# A minibinder at the surface of RfaH

The target is the transcription/translation regulatory transformer protein RfaH from a SAR86 cluster bacterium.

Target sequence: MVFSQANPQYITESTQAHVSPNRQWYVLYAKARQESLAQENLERQGFKVYLPKIAITRRRKGVLSSIIEPFFPRYLFVEFDRSCDNWAPIRSTRGVCGLVRFEGVPKAVPSALIDSLRSNEDSQKLQSVRNHSWDKGERVEIEQGPFTGYHCIFQAEKGKSRVSVLLNLIGNQTQTILNKQDLRIPQYA

Starting binder, 65 residues: MEEIIRSLGKEYIKYEKLFGKDNKFLVYMVIRRMIEALIPGLSLEEIQEILEKVRKKAEEIKKSQ

Folding the sequences together gives this model.
């Protein structure tokens, strides 16, 4: 402690937290269909990289198939400290076109966004996409399970496959966790 | 379609908050990918039309709060 003021090395080390103001996630522009190659090459250089992916159903010659694609085609994210890391090689990495810039400065995104994207991943690390959303307080019919035929009041989503509902049994409302697939999809045109 | 637009309107609000005002491009890309995942075979023009409906739905949802 006594040497922290007299020795810049100790001051620098003691002021470098695990989360510094300059260690951020940045947006990277990749060559078309080379996003995974870019990720591999950057990770070999020691960078933390995030390439979110999604399953897309495509019809080709009458056949439906599921293809795994980048969630942001031609974009991925790389974490580095702009003041401390040697990030100059990123631009010349195979598969990479360069860092996306805003007003001449590398474009950062909030870490909370990366966290949200990761939390939206299924067991296969693919982004989950919902084709239905219930509002809190919405009355929903239960189509499967021991409560088939009952109505419930939607409260909240609990992860990707479950919901919290209020179920009125024998005059008492009880908060219950049900599978989304047990609920009737609302009728909308 | 209306169910999709309503659901994506909520996602739009979520990602708008997460990305902030300086990253609207990324919000649009998230929503565009979700549209493509839910409705295969759309043209660019159709995707842009649906994206605008999603954006407008998001504004309606925010105003009803």
């Amino acid at each position: 402690m006594v040497f922290s003021q007299a020795n810049p090395q100790y001051i620098t080390e003691s002021t470098q937290a695990h989360v510094s103001p300059n260690r951020q996630w940045y947006v990277l522009y990749a060559k078309a269909r080379q996003e995974s190659l870019a990720q591999e090459n950057l990770e070999r250089q020691g960078f933390k990289v995030y390439l979110p992916k999604i399953a897309i159903t495509r019809r080709r010659k009458g056949v439906l198939s599921s293809i795994i694609e980048p969630f942001f085609p031609r974009y991925l994210f790389v974490e580095f400290d702009r003041s401390c890391d040697n990030w100059a090689p990123i631009r010349s990495t195979r598969g990479v076109c360069g860092l996306v810039r805003f007003e001449g400065v590398p474009k950062a995104v909030p870490s909370a966004l990366i966290d949200s994207l990761r939390s939206n991943e299924d067991s296969q690390k693919l982004q989950s996409v919902r084709n239905h959303s219930w509002d809190k307080g919405e009355r929903v019919e239960i189509e499967q399970g021991p409560f088939t035929g009952y109505h419930c009041i939607f409260q909240a989503e609990k992860g990707k496959s479950r919901v919290s509902v209020l179920l009125n049994l024998i005059g008492n409302q009880t908060q219950t966790i049900l599978n989304k697939q047990d609920l009737r999809i609302p009728q909308y045109a | 379609m209306e169910e999709i637009i309503r659901s994506l309107g909520k996602e739009y609000i979520k990602y708008e908050k997460l990305f902030g005002k300086d990253n609207k491009f990324l919000v649009y890309m998230v929503i565009r990918r979700m549209i493509e995942a839910l409705i295969p075979g759309l043209s660019l023009e159709e995707i842009q039309e649906i994206l605008e409906k999603v954006r407008k739905k998001a504004e309606e949802i925010k105003k009803s709060q």

All structures and binding outcomes here are computational predictions, and none comes from an experiment.

## Helix 2 against the target's Y75 and V129

Introducing F25Y into the binder leaves its predicted affinity about the same. F25, in helix 2, packs against the target's Y75, whereas the tyrosine only grazes it. Elsewhere, binder K14 gains a hydrogen bond to target S116, and binder R33 and P40 reach target I56 and T57. These additions may offset the looser ring contact. The starting design remains the current lead.

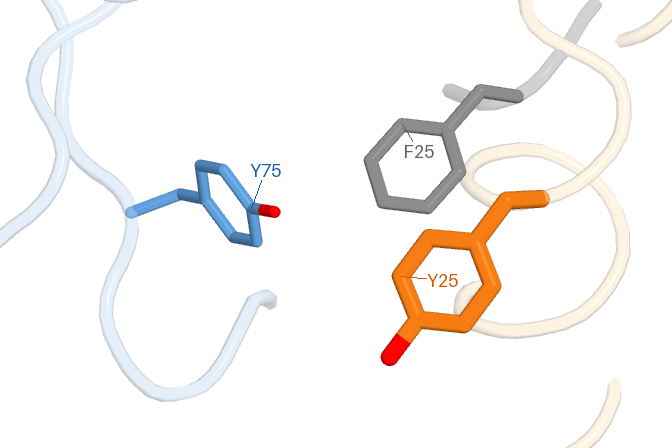
F25Y beside target Y75, with the old side chain in gray, the new one in orange and the target's residues in blue. These views use one predicted model apiece and draw its polar contacts as dashes; a bond that most other predictions lack is treated as absent in the text.

Consider L38M, farther along helix 2. Relative to the current lead, modelled affinity is neither clearly raised nor lowered. Leucine rests on the target's V129 and N131, and methionine keeps only V129, while binder R33 and P40 again pick up target I56 and T57. A flexible hydrophobic chain seems an adequate substitute, but the change is not kept.

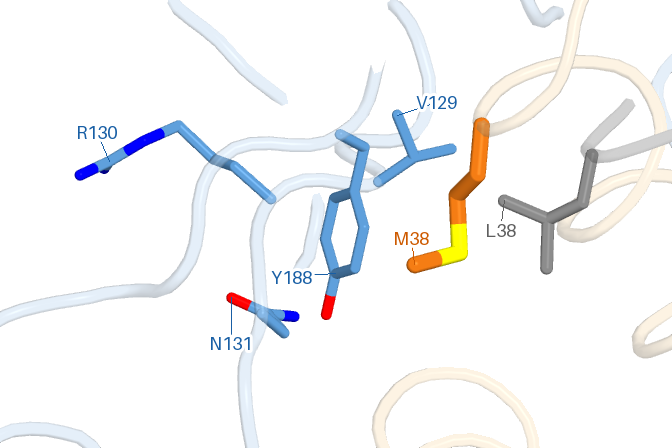
L38M with target V129, R130, N131 and Y188.

## Helix 1 against the target helix around L113

The predicted interface for Y15F is likely worse than that of the current lead. Y15, in helix 1, lies against the target's L113 and L117, and with phenylalanine the binder has no reliable placement. Only a hydroxyl is removed, which suggests that a polar tip is useful here, although the hydrophobic contacts alone do not explain the loss. Y15 stays.

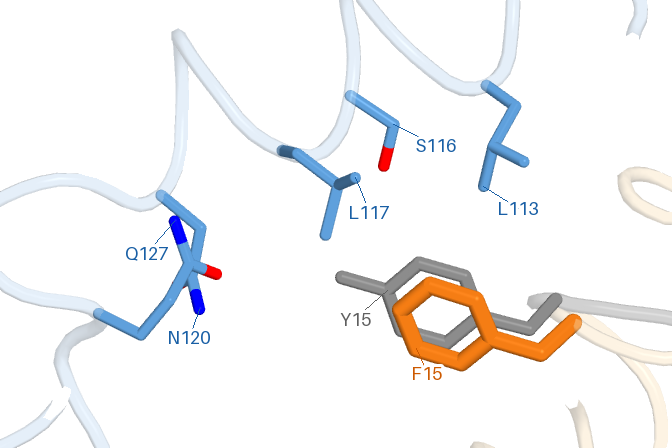
Y15F with target L113, S116, L117, N120 and Q127.

Introducing L18A greatly increases predicted affinity. L18, also in helix 1, packs against the target's A112 and L113. With alanine, the position instead makes a backbone-to-backbone hydrogen bond with L113. Its neighbors adjust: binder F19 reaches target L117, and binder Y15 leaves target L113 and hydrogen-bonds to N120. Binder K14 also comes near the like-charged target R130.

The likely lesson is that a large side chain can make contacts and still hold two backbones apart, so trimming it allows a closer fit. This mutant becomes the current lead.

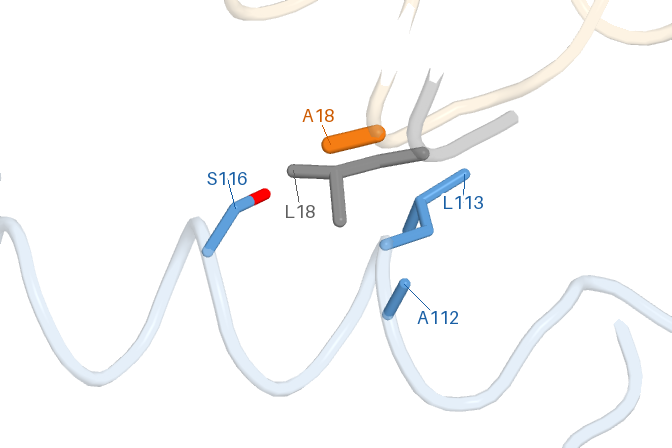
L18A with target A112, L113 and S116.

## Helix 2 and the N-terminus

Consider L38V. Predicted affinity falls far below that of the current lead. In that lead, L38 lies across the target's V129, R130 and N131, while the valine mutant cannot be placed with confidence. Valine is shorter, and its branch next to the backbone suits helices poorly. Since methionine was tolerated in the starting design, reach or helix preference may matter more than exact shape. L38 is retained.

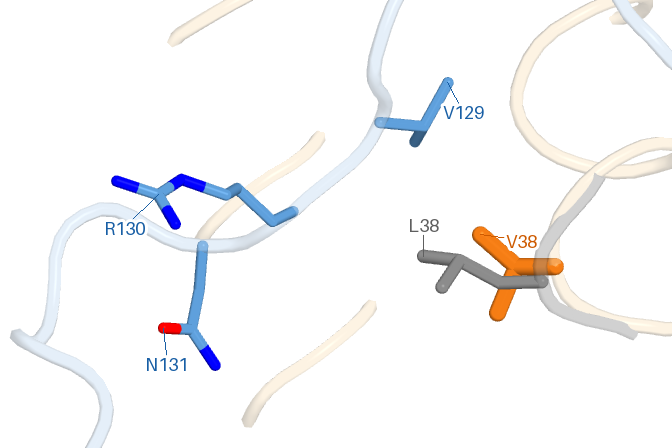
L38V with target V129, R130 and N131.

For L26Y, the modelled interface is much worse than the current lead's. L26, in helix 2, packs against the target's F72, which the tyrosine hardly meets. Binder F19 also loses F72, binder D22 loses its backbone hydrogen bond to target K107, and binder E3 moves from target Y188 to H132. A bulky ring with a polar end probably fits this hydrophobic spot badly and displaces its neighbors. The change is dropped.

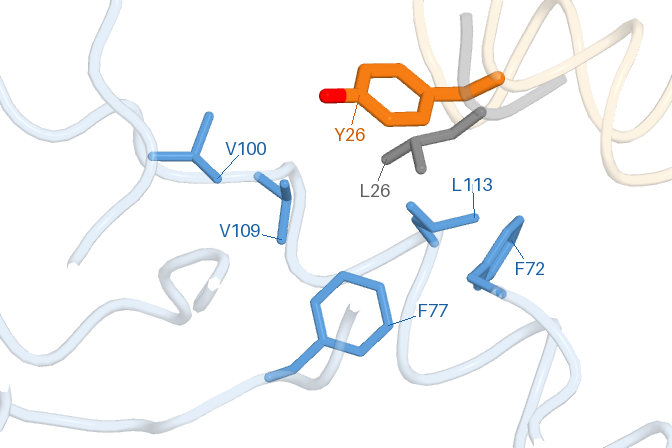
L26Y with target F72, F77, V100, V109 and L113.

Introducing M1V decreases predicted affinity. The binder's first residue only brushes the target's A189, and valine makes no persistent contact. So small a difference does not account for the outcome. The lead keeps M1.

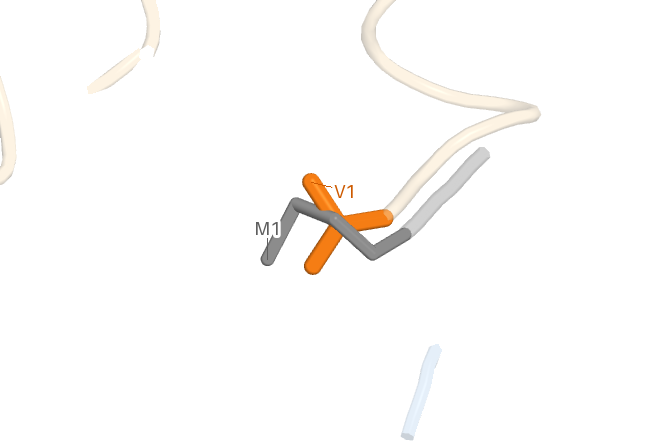
M1V, with no target residue near enough to be drawn.

Consider F25Y again, now alongside A18. Relative to the current lead, computed affinity is lowered. The ring gives up its packing on the target's Y75 for a glancing contact with K107, and binder F19 loses target F72. Tyrosine loosens the Y75 contact in both backgrounds, but this time no new contacts appear elsewhere, which may be why it costs more. A change that is neutral in one design need not be neutral in the next. F25 stays.

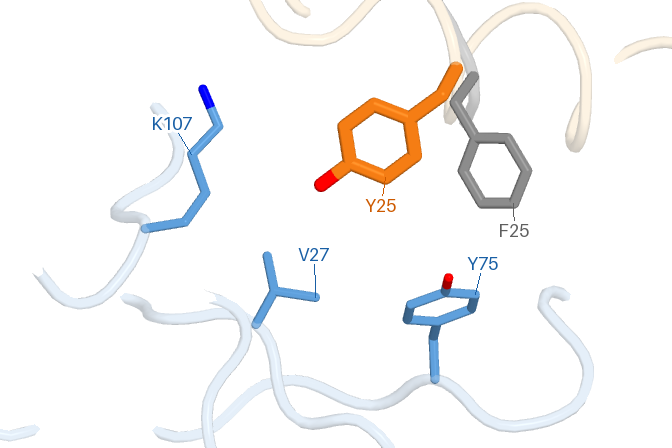
F25Y in the A18 background, with target V27, Y75 and K107.

The predicted interface for V30E is far worse than that of the current lead. V30, in helix 2, sits against the target's F71 and F72, and the glutamate mutant has no dependable bound arrangement. Burying a longer, charged side chain against two phenylalanines would strip away its water without supplying a partner, a plausible cause of the loss. The mutant is set aside.

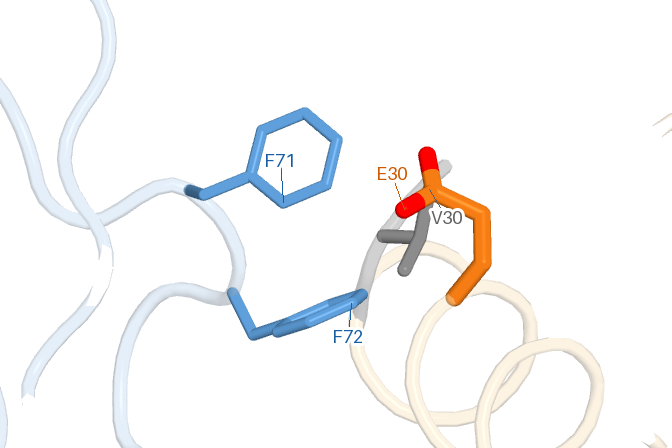
V30E with target F71 and F72.

Introducing E3L sharply decreases predicted affinity. E3, early in helix 1, rests on the target's Y188, while leucine contacts P186 instead. Binder R6 gains a salt bridge to target E138, and binder K14 moves away from target R130. However, binder F19 and N23 lose their packing on target F72 and L113, respectively. The change may shift the helix at the expense of distant contacts, so a more hydrophobic residue does not automatically help. E3 is retained.

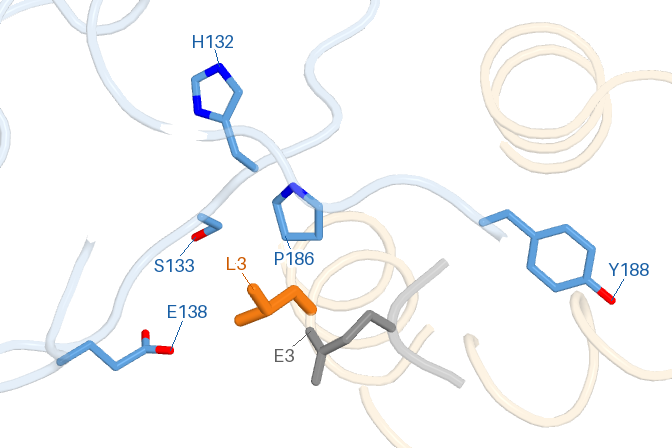
E3L with target H132, S133, E138, P186 and Y188.

## Facing the target's S116, F71 and F72

Consider Y15K. Relative to the current lead, predicted affinity is raised. The tyrosine's hydrogen bond to target N120 gives way to one from lysine to target S116. Binder R6 gains a hydrogen bond to the backbone of target S133, and binder M34 reaches target F71, although binder F19 and M29 lose target F72 and Y75.

Lysine and tyrosine both have a polar tip, which phenylalanine lacks, so this position may prefer one, though phenylalanine was tried only before L18A. The current lead now carries Y15K/L18A.

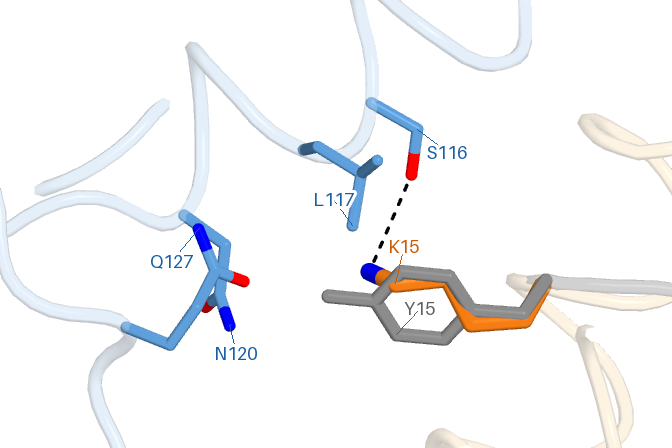
Y15K with target S116, L117, N120 and Q127.

The modelled interface for V30A is likely better than that of the current lead. Alanine keeps both of valine's partners, the target's F71 and F72, while binder F19 regains target F72 and binder M29 regains target Y75. Two hydrogen bonds disappear, from binder S7 to the backbone of target R130 and from binder K15 to target S116, so lysine's bond appears dispensable.

A small, nonpolar, helix-favoring residue probably lets helix 2 settle against the rings, consistent with the poor result for glutamate. V30A joins the current lead.

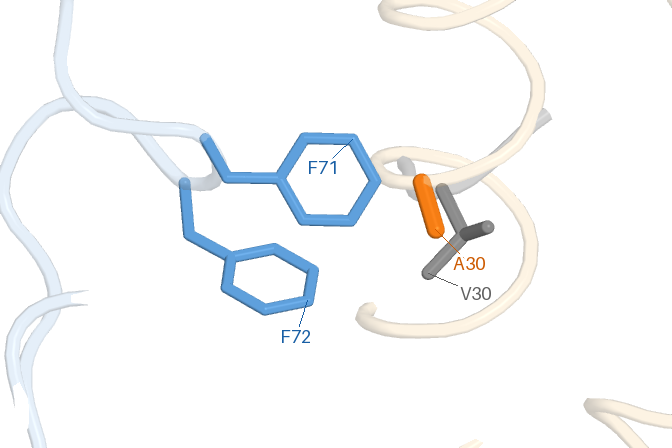
V30A with target F71 and F72.

## Around the rim of the interface

Introducing Y12F leaves predicted affinity essentially unchanged. Neither ring at this helix 1 position makes a lasting contact with the target, so the hydroxyl presumably has little to contribute. The lead keeps Y12.

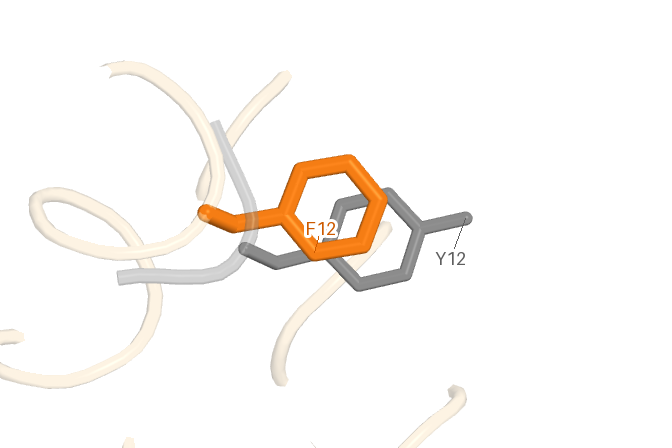
Y12F, with no target residue within drawing range.

Consider D22E, in the loop between helices 1 and 2. Expected affinity stays level with the current lead's. Both residues hydrogen-bond to the target's K107 through their own backbone, which probably explains why an extra side-chain carbon matters little. D22 stays.

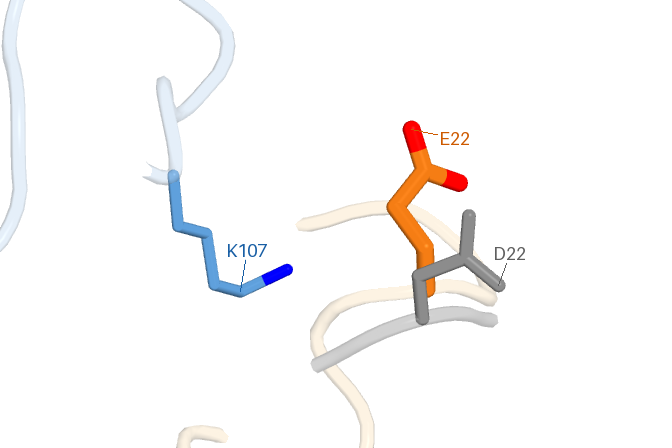
D22E with target K107.

For A37K, the predicted interface is much worse than the current lead's. A37, in helix 2, nestles against the target's I54 and V129, and the lysine mutant yields no trustworthy complex. There is probably too little room between these hydrophobic residues for a long, charged chain. The change is not kept.

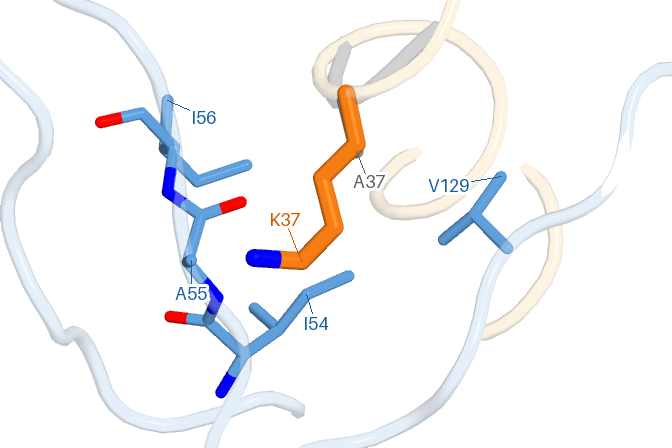
A37K, laid onto the earlier design's pose, with target I54, A55, I56 and V129.

## What this target wants from a binder

The best design carries Y15K/L18A/V30A. Its interface is modelled with confidence, and it is predicted to bind far better than the starting design.

Final binder: MEEIIRSLGKEYIKKEKAFGKDNKFLVYMAIRRMIEALIPGLSLEEIQEILEKVRKKAEEIKKSQ

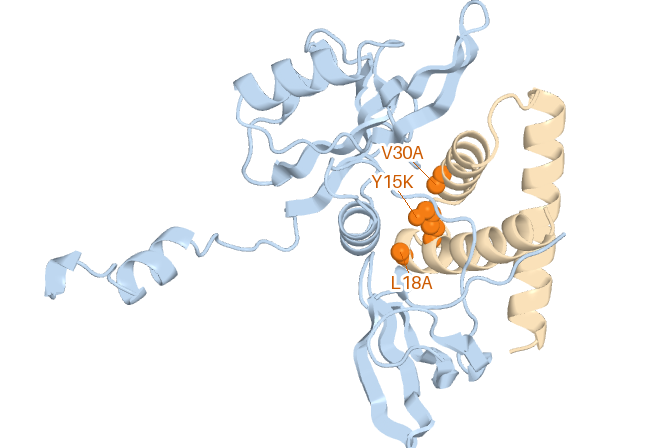
The whole final complex, with the target in pale blue, the binder in pale orange and the side chains that differ from the start as orange spheres.

The predictions favor a closely fitted hydrophobic center. Binder F19, L26, M29, A30 and M34 cover the target's F71 and F72, with F19 also reaching target L113 and L117, and binder F25 resting on target Y75. Alanine is favored at binder positions 18, 30 and 37, where the partners seem to come closest. Position 38 suits leucine or methionine against target V129, and position 15 suits a polar tip, with lysine preferred.

Polar contacts surround this center. Binder R33 forms a salt bridge with target E69 and hydrogen bonds to the backbone of target P70 and F71. Binder R6 and K10 pair with target D135, binder K14 with target E157, and binder E36 with target R58. These binder residues were never changed, so their individual worth is unknown.

The predictions argue against long, charged side chains at binder positions 30 and 37, tyrosine at 25 and 26, phenylalanine at 15, valine at 1 and 38, and leucine at 3. Above all, they favor small side chains at the closest approaches, with larger hydrophobic residues packing around them.